The target was a pyridoxamine 5'-phosphate oxidase putative domain-containing protein from Actinomycetes.

Target sequence: MNNEDSPINAVEEDTCWGYLDTAPVGRLATSVDDQPEIFPVNYVVDGPSVVFRTAEGSKLDEIVRNHAVAFEADGWKEEGGWSVVLRGTAEVITGTDELARCEKLPLRPWIPTAKKTWVRIEPDTITGRTFAFGPEPTS

Starting nanobody (VHH), numbered sequentially along the chain: QWQLVESGGGLVQAGGSLRLSCTASGFLVEMYVMGWYRQTAGNEREWVAFILISGSKRYADSVKGRFTISRDNAKNTVYLQMNSLKPEDTAVYYCAALDLEEGKRSWGQGTPVTVSS

Here is the predicted structure of the unmutated complex.
């Protein structure tokens, strides 16, 4: 149980998904053969998961095939912000019915490139924090 | 100013169904994360189901396949359809609106649900 008056608070799962639902871009972290990489991805929440597209045959396409990943998104304002980390398994979507449904998702294109591979991050854990900004405490 | 009014709770036999309603005033339900929570004596409230602003829905593992959350924006109301009820579903059920910008929930007063065996 968090202290609700603290400048940093852990938040519940519903709040985590709520925050992810508000942001269009996150960061996918991968580690293959102890080689960490971070990729910005334009994503959508398709409850209860994160879905994005990537270029067919890209380095990211190769890395995400059935691998453990982390995903992070955040948002900031003058008075505070939030950060959410999701850990799970990235899987390329290959089923015809699932692909058809993905094509209807409201994925907002961020970068205008041809991206044809759909990837789903199946969540294992999701955690989040909020931050409140303010003057430093004085004595 | 913000109010959430739950209704539809009561006593039901195991295997039965109930439909909870949560009518909001002072804000529009489509503009917030809306959820249903439950609390048993001596325990903290736990989320049961929630519906995101986008309409995406999520359920606790203990209720998947049995409970359905929905939103009727015209009536400013959120529902929880509870099917195949079990004695362990006995709790006080609360509706909540989560204001992501302020990071806090507004709660209803709760509606008791008792599932008898």
């Amino acid at each position: 149980m968090n202290n609700e008056d603290s400048p940093i608070n852990a938040v519940e799962e519903d709040t985590c998904w709520g925050y992810l639902d508000t942001a269009p871009v996150g960061r996918l972290a991968t580690s293959v053969d102890d080689q960490p990489e971070i990729f910005p991805v334009n994503y959508v929440v398709d409850g209860p998961s994160v879905v994005f597209r990537t270029a067919e045959g890209s380095k990211l396409d190769e890395i995400v095939r059935n691998h453990a990943v982390a995903f992070e998104a955040d948002g900031w304002k003058e008075e505070g912000g939030w950060s959410v980390v999701l850990r799970g398994t990235a899987e390329v979507i290959t089923g015809t019915d699932e692909l058809a449904r993905c094509e209807k998702l409201p994925l907002r294109p961020w970068i205008p490139t041809a991206k044809k591979t759909w990837v789903r991050i199946e969540p294992d854990t999701i955690t989040g924090r909020t931050f409140a900004f303010g003057p430093e405490p004085t004595s | 100013q913000w109010q959430l009014v739950e209704s539809g709770g009561g006593l039901v036999q195991a295997g039965g169904s109930l439909r909870l309603s949560c009518t909001a005033s002072g804000f529009l339900v489509e503009m917030y994360v809306m959820g249903w929570y439950r609390q048993t004596a001596g325990n903290e409230r736990e989320w049961v189901a929630f519906i995101l602003i986008s309409g995406s829905k999520r359920y606790a593992d203990s209720v998947k396949g049995r409970f359905t959350i929905s939103r009727d924006n015209a009536k400013n109301t959120v529902y929880l359809q509870m099917n195949s009820l079990k004695p362990e579903d006995t709790a006080v059920y609360y509706c909540a609106a989560l204001d992501l910008e302020e990071g806090k929930r507004s709660w209803g007063q709760g509606t008791p649900v008792t599932v008898s065996s």

All structures and binding outcomes described here were computed, not measured.

The first step was I53H, in the binder's CDR2. With this edit, the complex was predicted to be less stable than with the starting design, which remained the incumbent, the best design so far. I53 had only grazed target D21, and the histidine variant could not be placed on the target with confidence. So light a contact did not explain the loss.

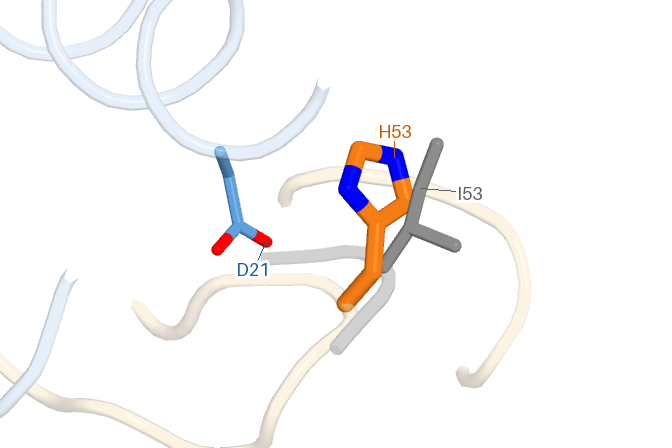
I53H beside target D21, with the old side chain in gray, the new one in orange and the target in blue. Each close-up shows one of several predicted models, with close polar atoms joined by dashes; the text follows the consensus of the predictions, so the two can differ.

For step 2, V33H in CDR1, the prediction was that binding went down. Binder V33 had lain just within reach of target D14 and G18, and no reliable pose emerged for the variant. The space over this target helix may have accommodated a compact valine more easily than a larger, polar ring.

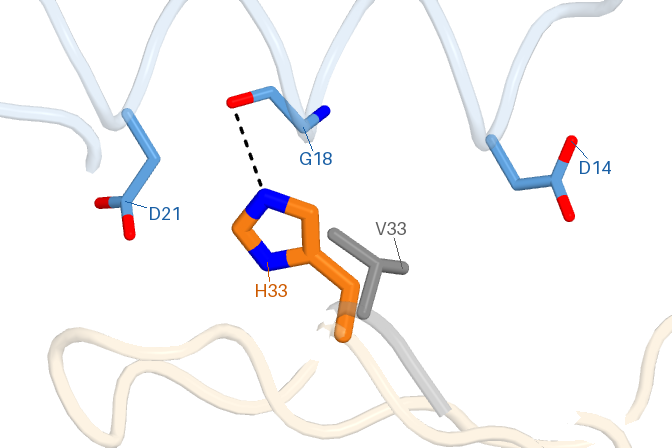
V33H with target D14, G18 and D21.

The S56Y variant of step 3 was modelled as a weaker binder than the incumbent. S56, in CDR2, had made a hydrogen bond to the backbone of G47 in a target loop. Tyrosine also carries a hydroxyl, but at the far end of a bulky ring, where it probably could not serve the same purpose. The variant's placement was too uncertain to check this.

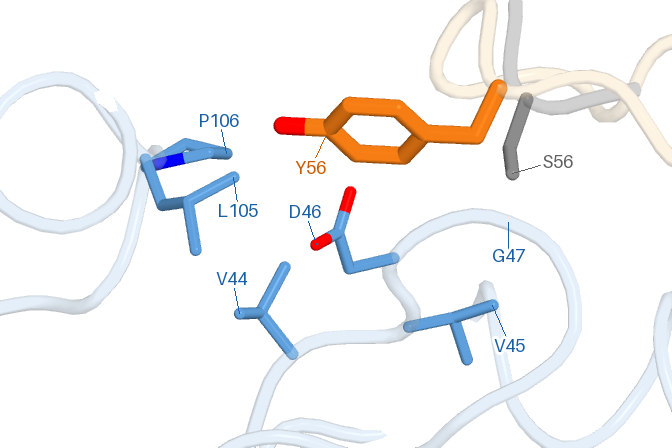
S56Y with target V44 through G47, L105 and P106.

Once the binder acquired R105Q in step 4, the computed complex was less stable. In CDR3, R105 had formed a salt bridge with target D14 and a hydrogen bond to target T15. Glutamine can donate hydrogen bonds, but it is shorter and has no charge to pair with an aspartate. Loss of that pairing was a likely cause, although the variant gave no trustworthy pose.

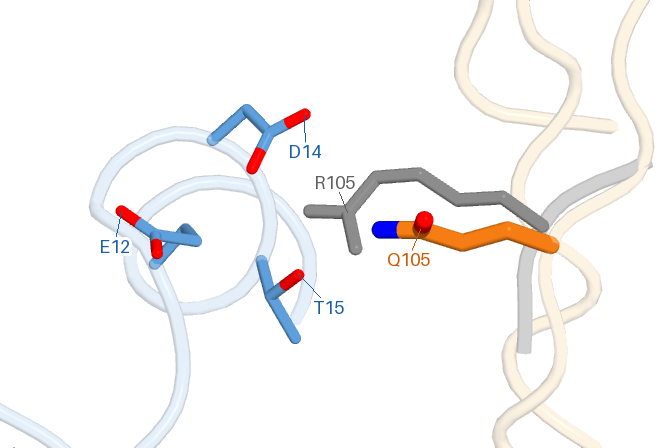
R105Q laid onto the earlier design's pose, with target E12, D14 and T15.

The call for step 5, F50W in CDR2, was a fall in predicted binding. The binder's F50 had rested against D14 and W17 on the target helix, whereas the tryptophan variant found no convincing position. Since both side chains are aromatic, the trouble was plausibly the size and shape of the double ring.

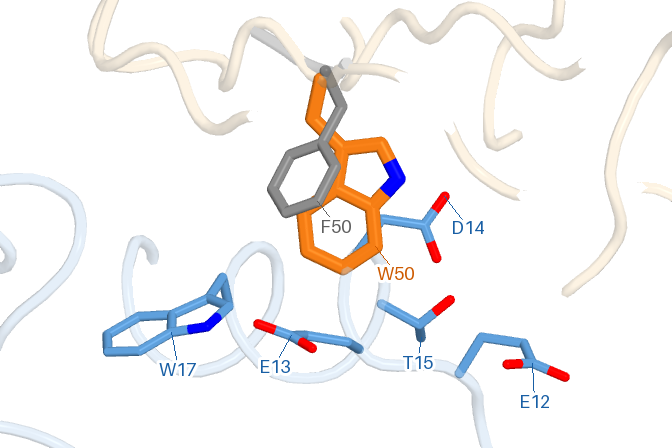
F50W superimposed on the earlier design's pose, with target E12 through T15 and W17.

Step 6 produced the L52H variant, which was expected to bind more weakly than the incumbent. L52, also in CDR2, had packed against target W17 and D21. Leucine offers a nonpolar surface well suited to a tryptophan ring, and the flatter, more polar histidine may have been a poor substitute. Its own contacts could not be assigned with confidence.

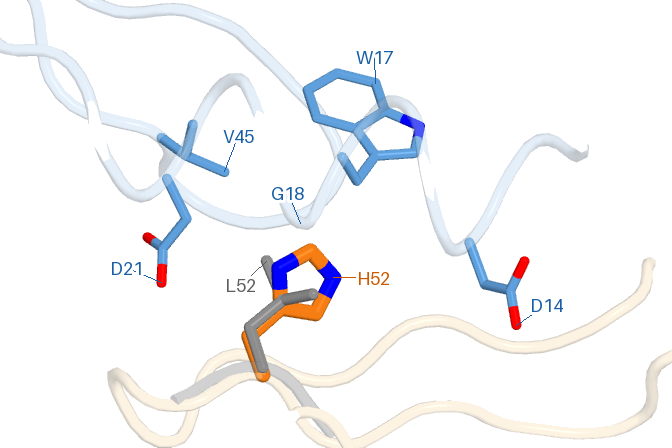
L52H laid onto the earlier design's pose, with target D14, W17, G18, D21 and V45.

With S56L in step 7, the complex was predicted to lose stability. Leucine has no hydroxyl to offer the backbone of target G47, and this variant also lacked a dependable pose. Both an aromatic and an aliphatic replacement had now fared worse than serine, suggesting that binder position 56 favored something small and polar.

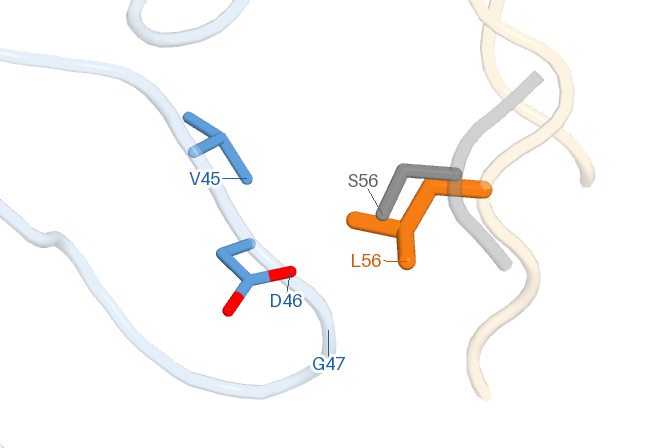
S56L with target V45, D46 and G47.

For step 8, G103I in CDR3, predicted binding went up by a large margin. The binder's glycine had made no consistent contact with the target, while isoleucine settled against T130 on a target strand. Its branched hydrocarbon probably added useful packing against the partly nonpolar threonine, and replacing glycine may also have made the loop less flexible. Elsewhere, binder R58 lost its packing against target P48. G103I was carried forward in the new incumbent.

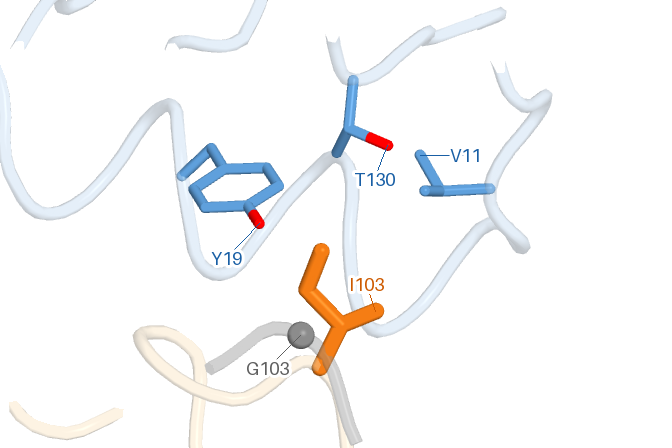
G103I with target V11, Y19 and T130.

The S56H variant of step 9 was a weaker predicted binder than this incumbent. In the G103I design, binder S56 only brushed target V45, D46 and G47. Histidine packed against V45 and D46 and made a hydrogen bond to the V45 backbone, so the contacts alone did not explain the result. As with tyrosine and leucine, fitting a larger side chain here may have cost more than it returned.

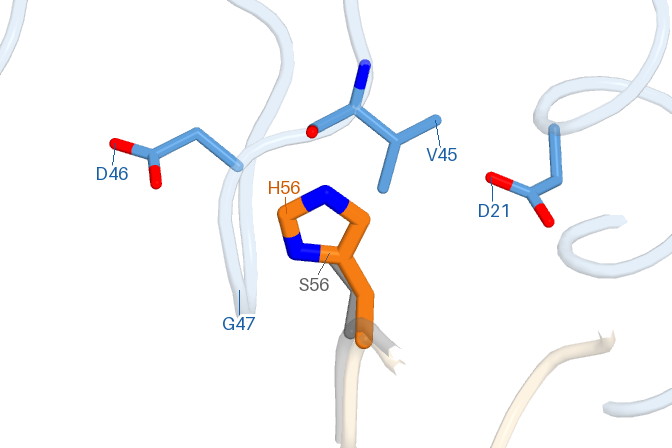
S56H with target D21, V45, D46 and G47.

When the binder took on R58N in step 10, the modelled complex became more stable. R58, in CDR2, had formed a salt bridge with target E13, lain against W17 and made a hydrogen bond to the P48 backbone. Asparagine gave these up and simply packed against target P48, an exchange that did not by itself account for the gain. One possibility was that immobilizing a long, charged arginine and stripping away its water had outweighed its interactions. R58N joined G103I in the incumbent.

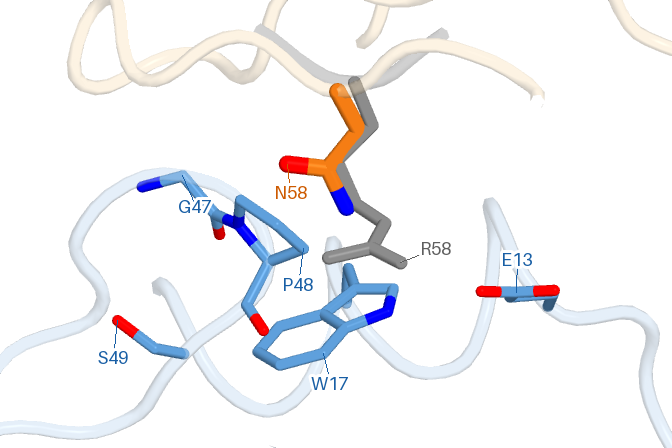
R58N with target E13, W17, G47, P48 and S49.

The call for step 11, L98S in CDR3, was a steep drop in predicted binding. Binder L98 had sat against target D14 and T15, whereas serine scarcely reached D14. Even charged and polar residues have carbon atoms to pack against, and shrinking the leucine probably left a gap over this part of the helix.

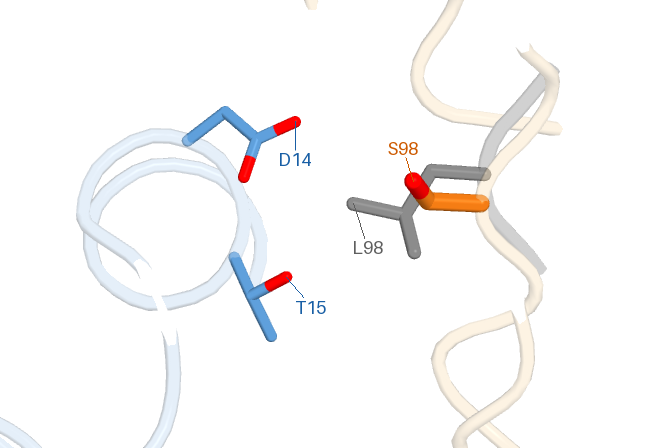
L98S with target D14 and T15.

In step 12, the N58S variant was computed to be a weaker binder than the incumbent. The asparagine's packing against target P48 gave way to glancing contact with G47 and P48. Shortening binder residue 58 therefore helped only up to a point: asparagine seemed long enough to meet the proline, and serine too short. N58 stayed.

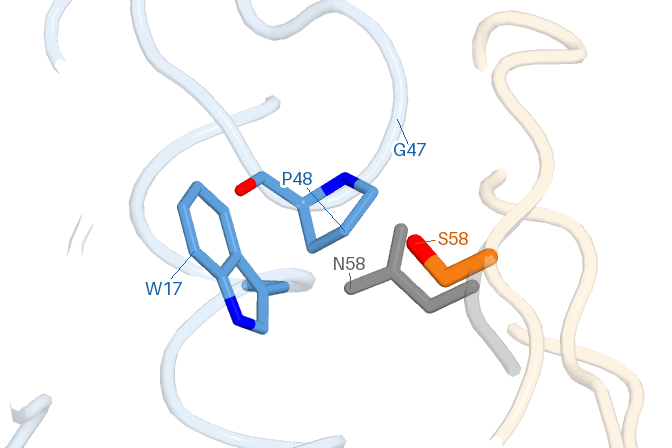
N58S with target W17, G47 and P48.

Given R105Y in step 13, the binder was expected to form a less stable complex. Tyrosine made a hydrogen bond to target D14, but the arginine's salt bridge with D14 and its hydrogen bond to target T15 were gone. Together with R105Q, this suggested that a neutral hydrogen bond donor could not stand in for the positive charge and reach of arginine.

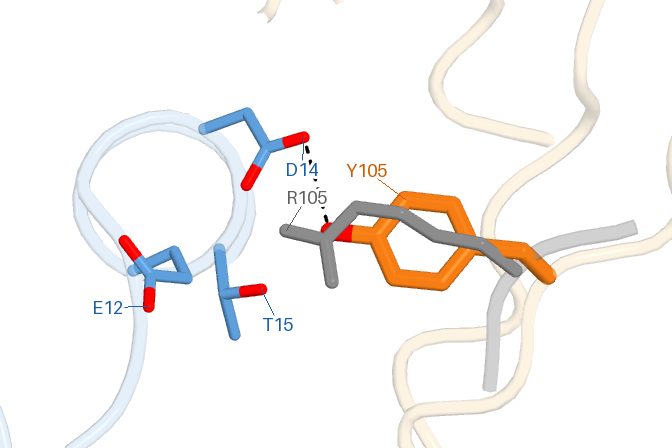
R105Y with target E12, D14 and T15.

For step 14, L52N, computed binding went down. Asparagine still lay against target D21 but no longer against W17, and other contacts shifted too. Binder S56 traded its hydrogen bond to the target's G47 backbone for one to D21. Binder K57 gained a hydrogen bond between its backbone and that of target G47, binder N58 gained packing against G47, and binder L98 lost its packing against target D14. These shifts made the cause harder to isolate, but histidine and asparagine both pointed to a need for a nonpolar partner beside target W17.

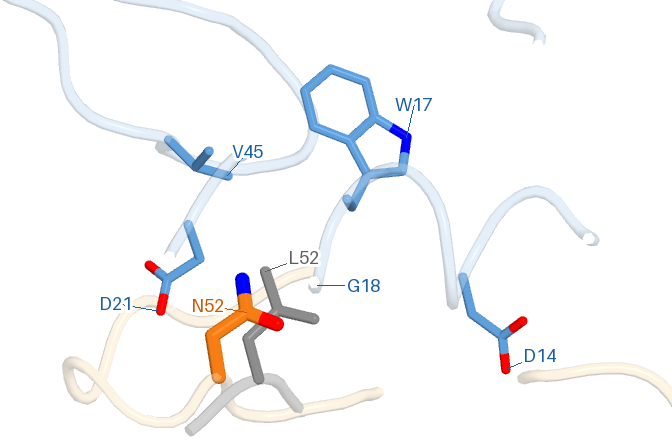
L52N with target D14, W17, G18, D21 and V45.

The K57Q variant of step 15 was about the same as the incumbent in predicted binding. At this CDR2 position, lysine and glutamine alike only skimmed target G47 and P48, so the positive charge apparently contributed little. The edit was not kept.

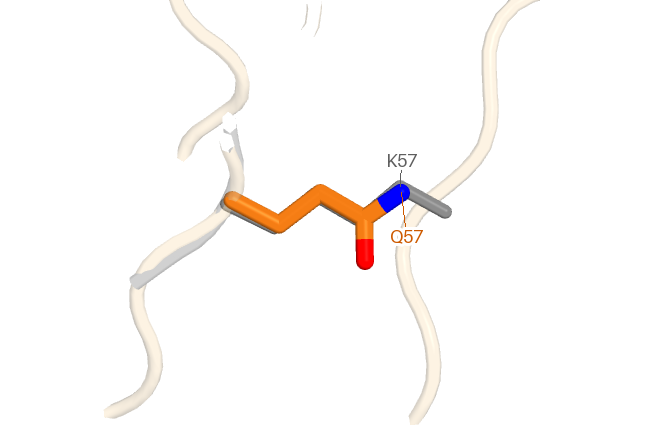
K57Q, with no target residue close enough to be drawn.

The best design overall carried G103I and R58N. It was predicted to bind far better than the starting nanobody, and its interface was modelled with moderate confidence.

Final sequence: QWQLVESGGGLVQAGGSLRLSCTASGFLVEMYVMGWYRQTAGNEREWVAFILISGSKNYADSVKGRFTISRDNAKNTVYLQMNSLKPEDTAVYYCAALDLEEIKRSWGQGTPVTVSS

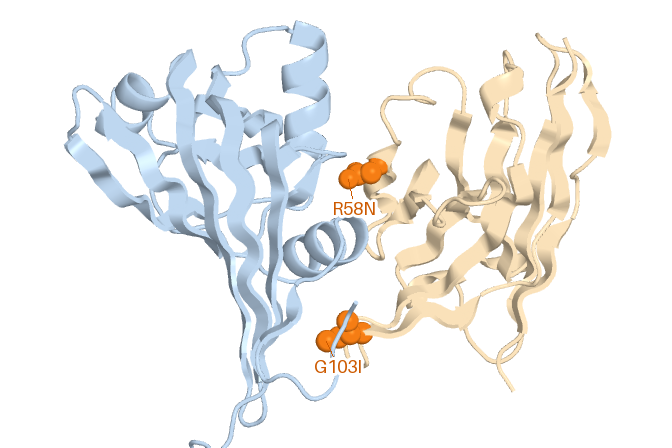
The whole final complex, with the target in pale blue, the binder in pale orange and the side chains that differ from the start as orange spheres.

Taken together, the predictions favored a binder that covered the target helix from E13 to D21 with nonpolar side chains and well-placed polar groups. In CDR3, that meant arginine at 105 to pair with target D14, leucine at 98 against D14 and T15, and isoleucine at 103 to extend the interface to target T130. In CDR2, it meant phenylalanine at 50 and leucine at 52 against target W17, a small serine at 56 beside target G47, and a medium-length asparagine at 58 against target P48. Position 57 accepted either lysine or glutamine.

Other binder residues took part in the final interface but were never varied, so their preferences remained untested. Framework Y37 made a hydrogen bond to target D14, framework W47 lay against target E13, and S54 hydrogen bonded with target D21. Binder L100 covered target T15, G18 and Y19, with a hydrogen bond from its backbone to Y19.

The predictions disfavored extra bulk at binder positions 50 and 56, histidine at 33 or 53, polar replacements at 52, neutral replacements at 105 and, most sharply, trading the leucine at 98 for a small polar side chain.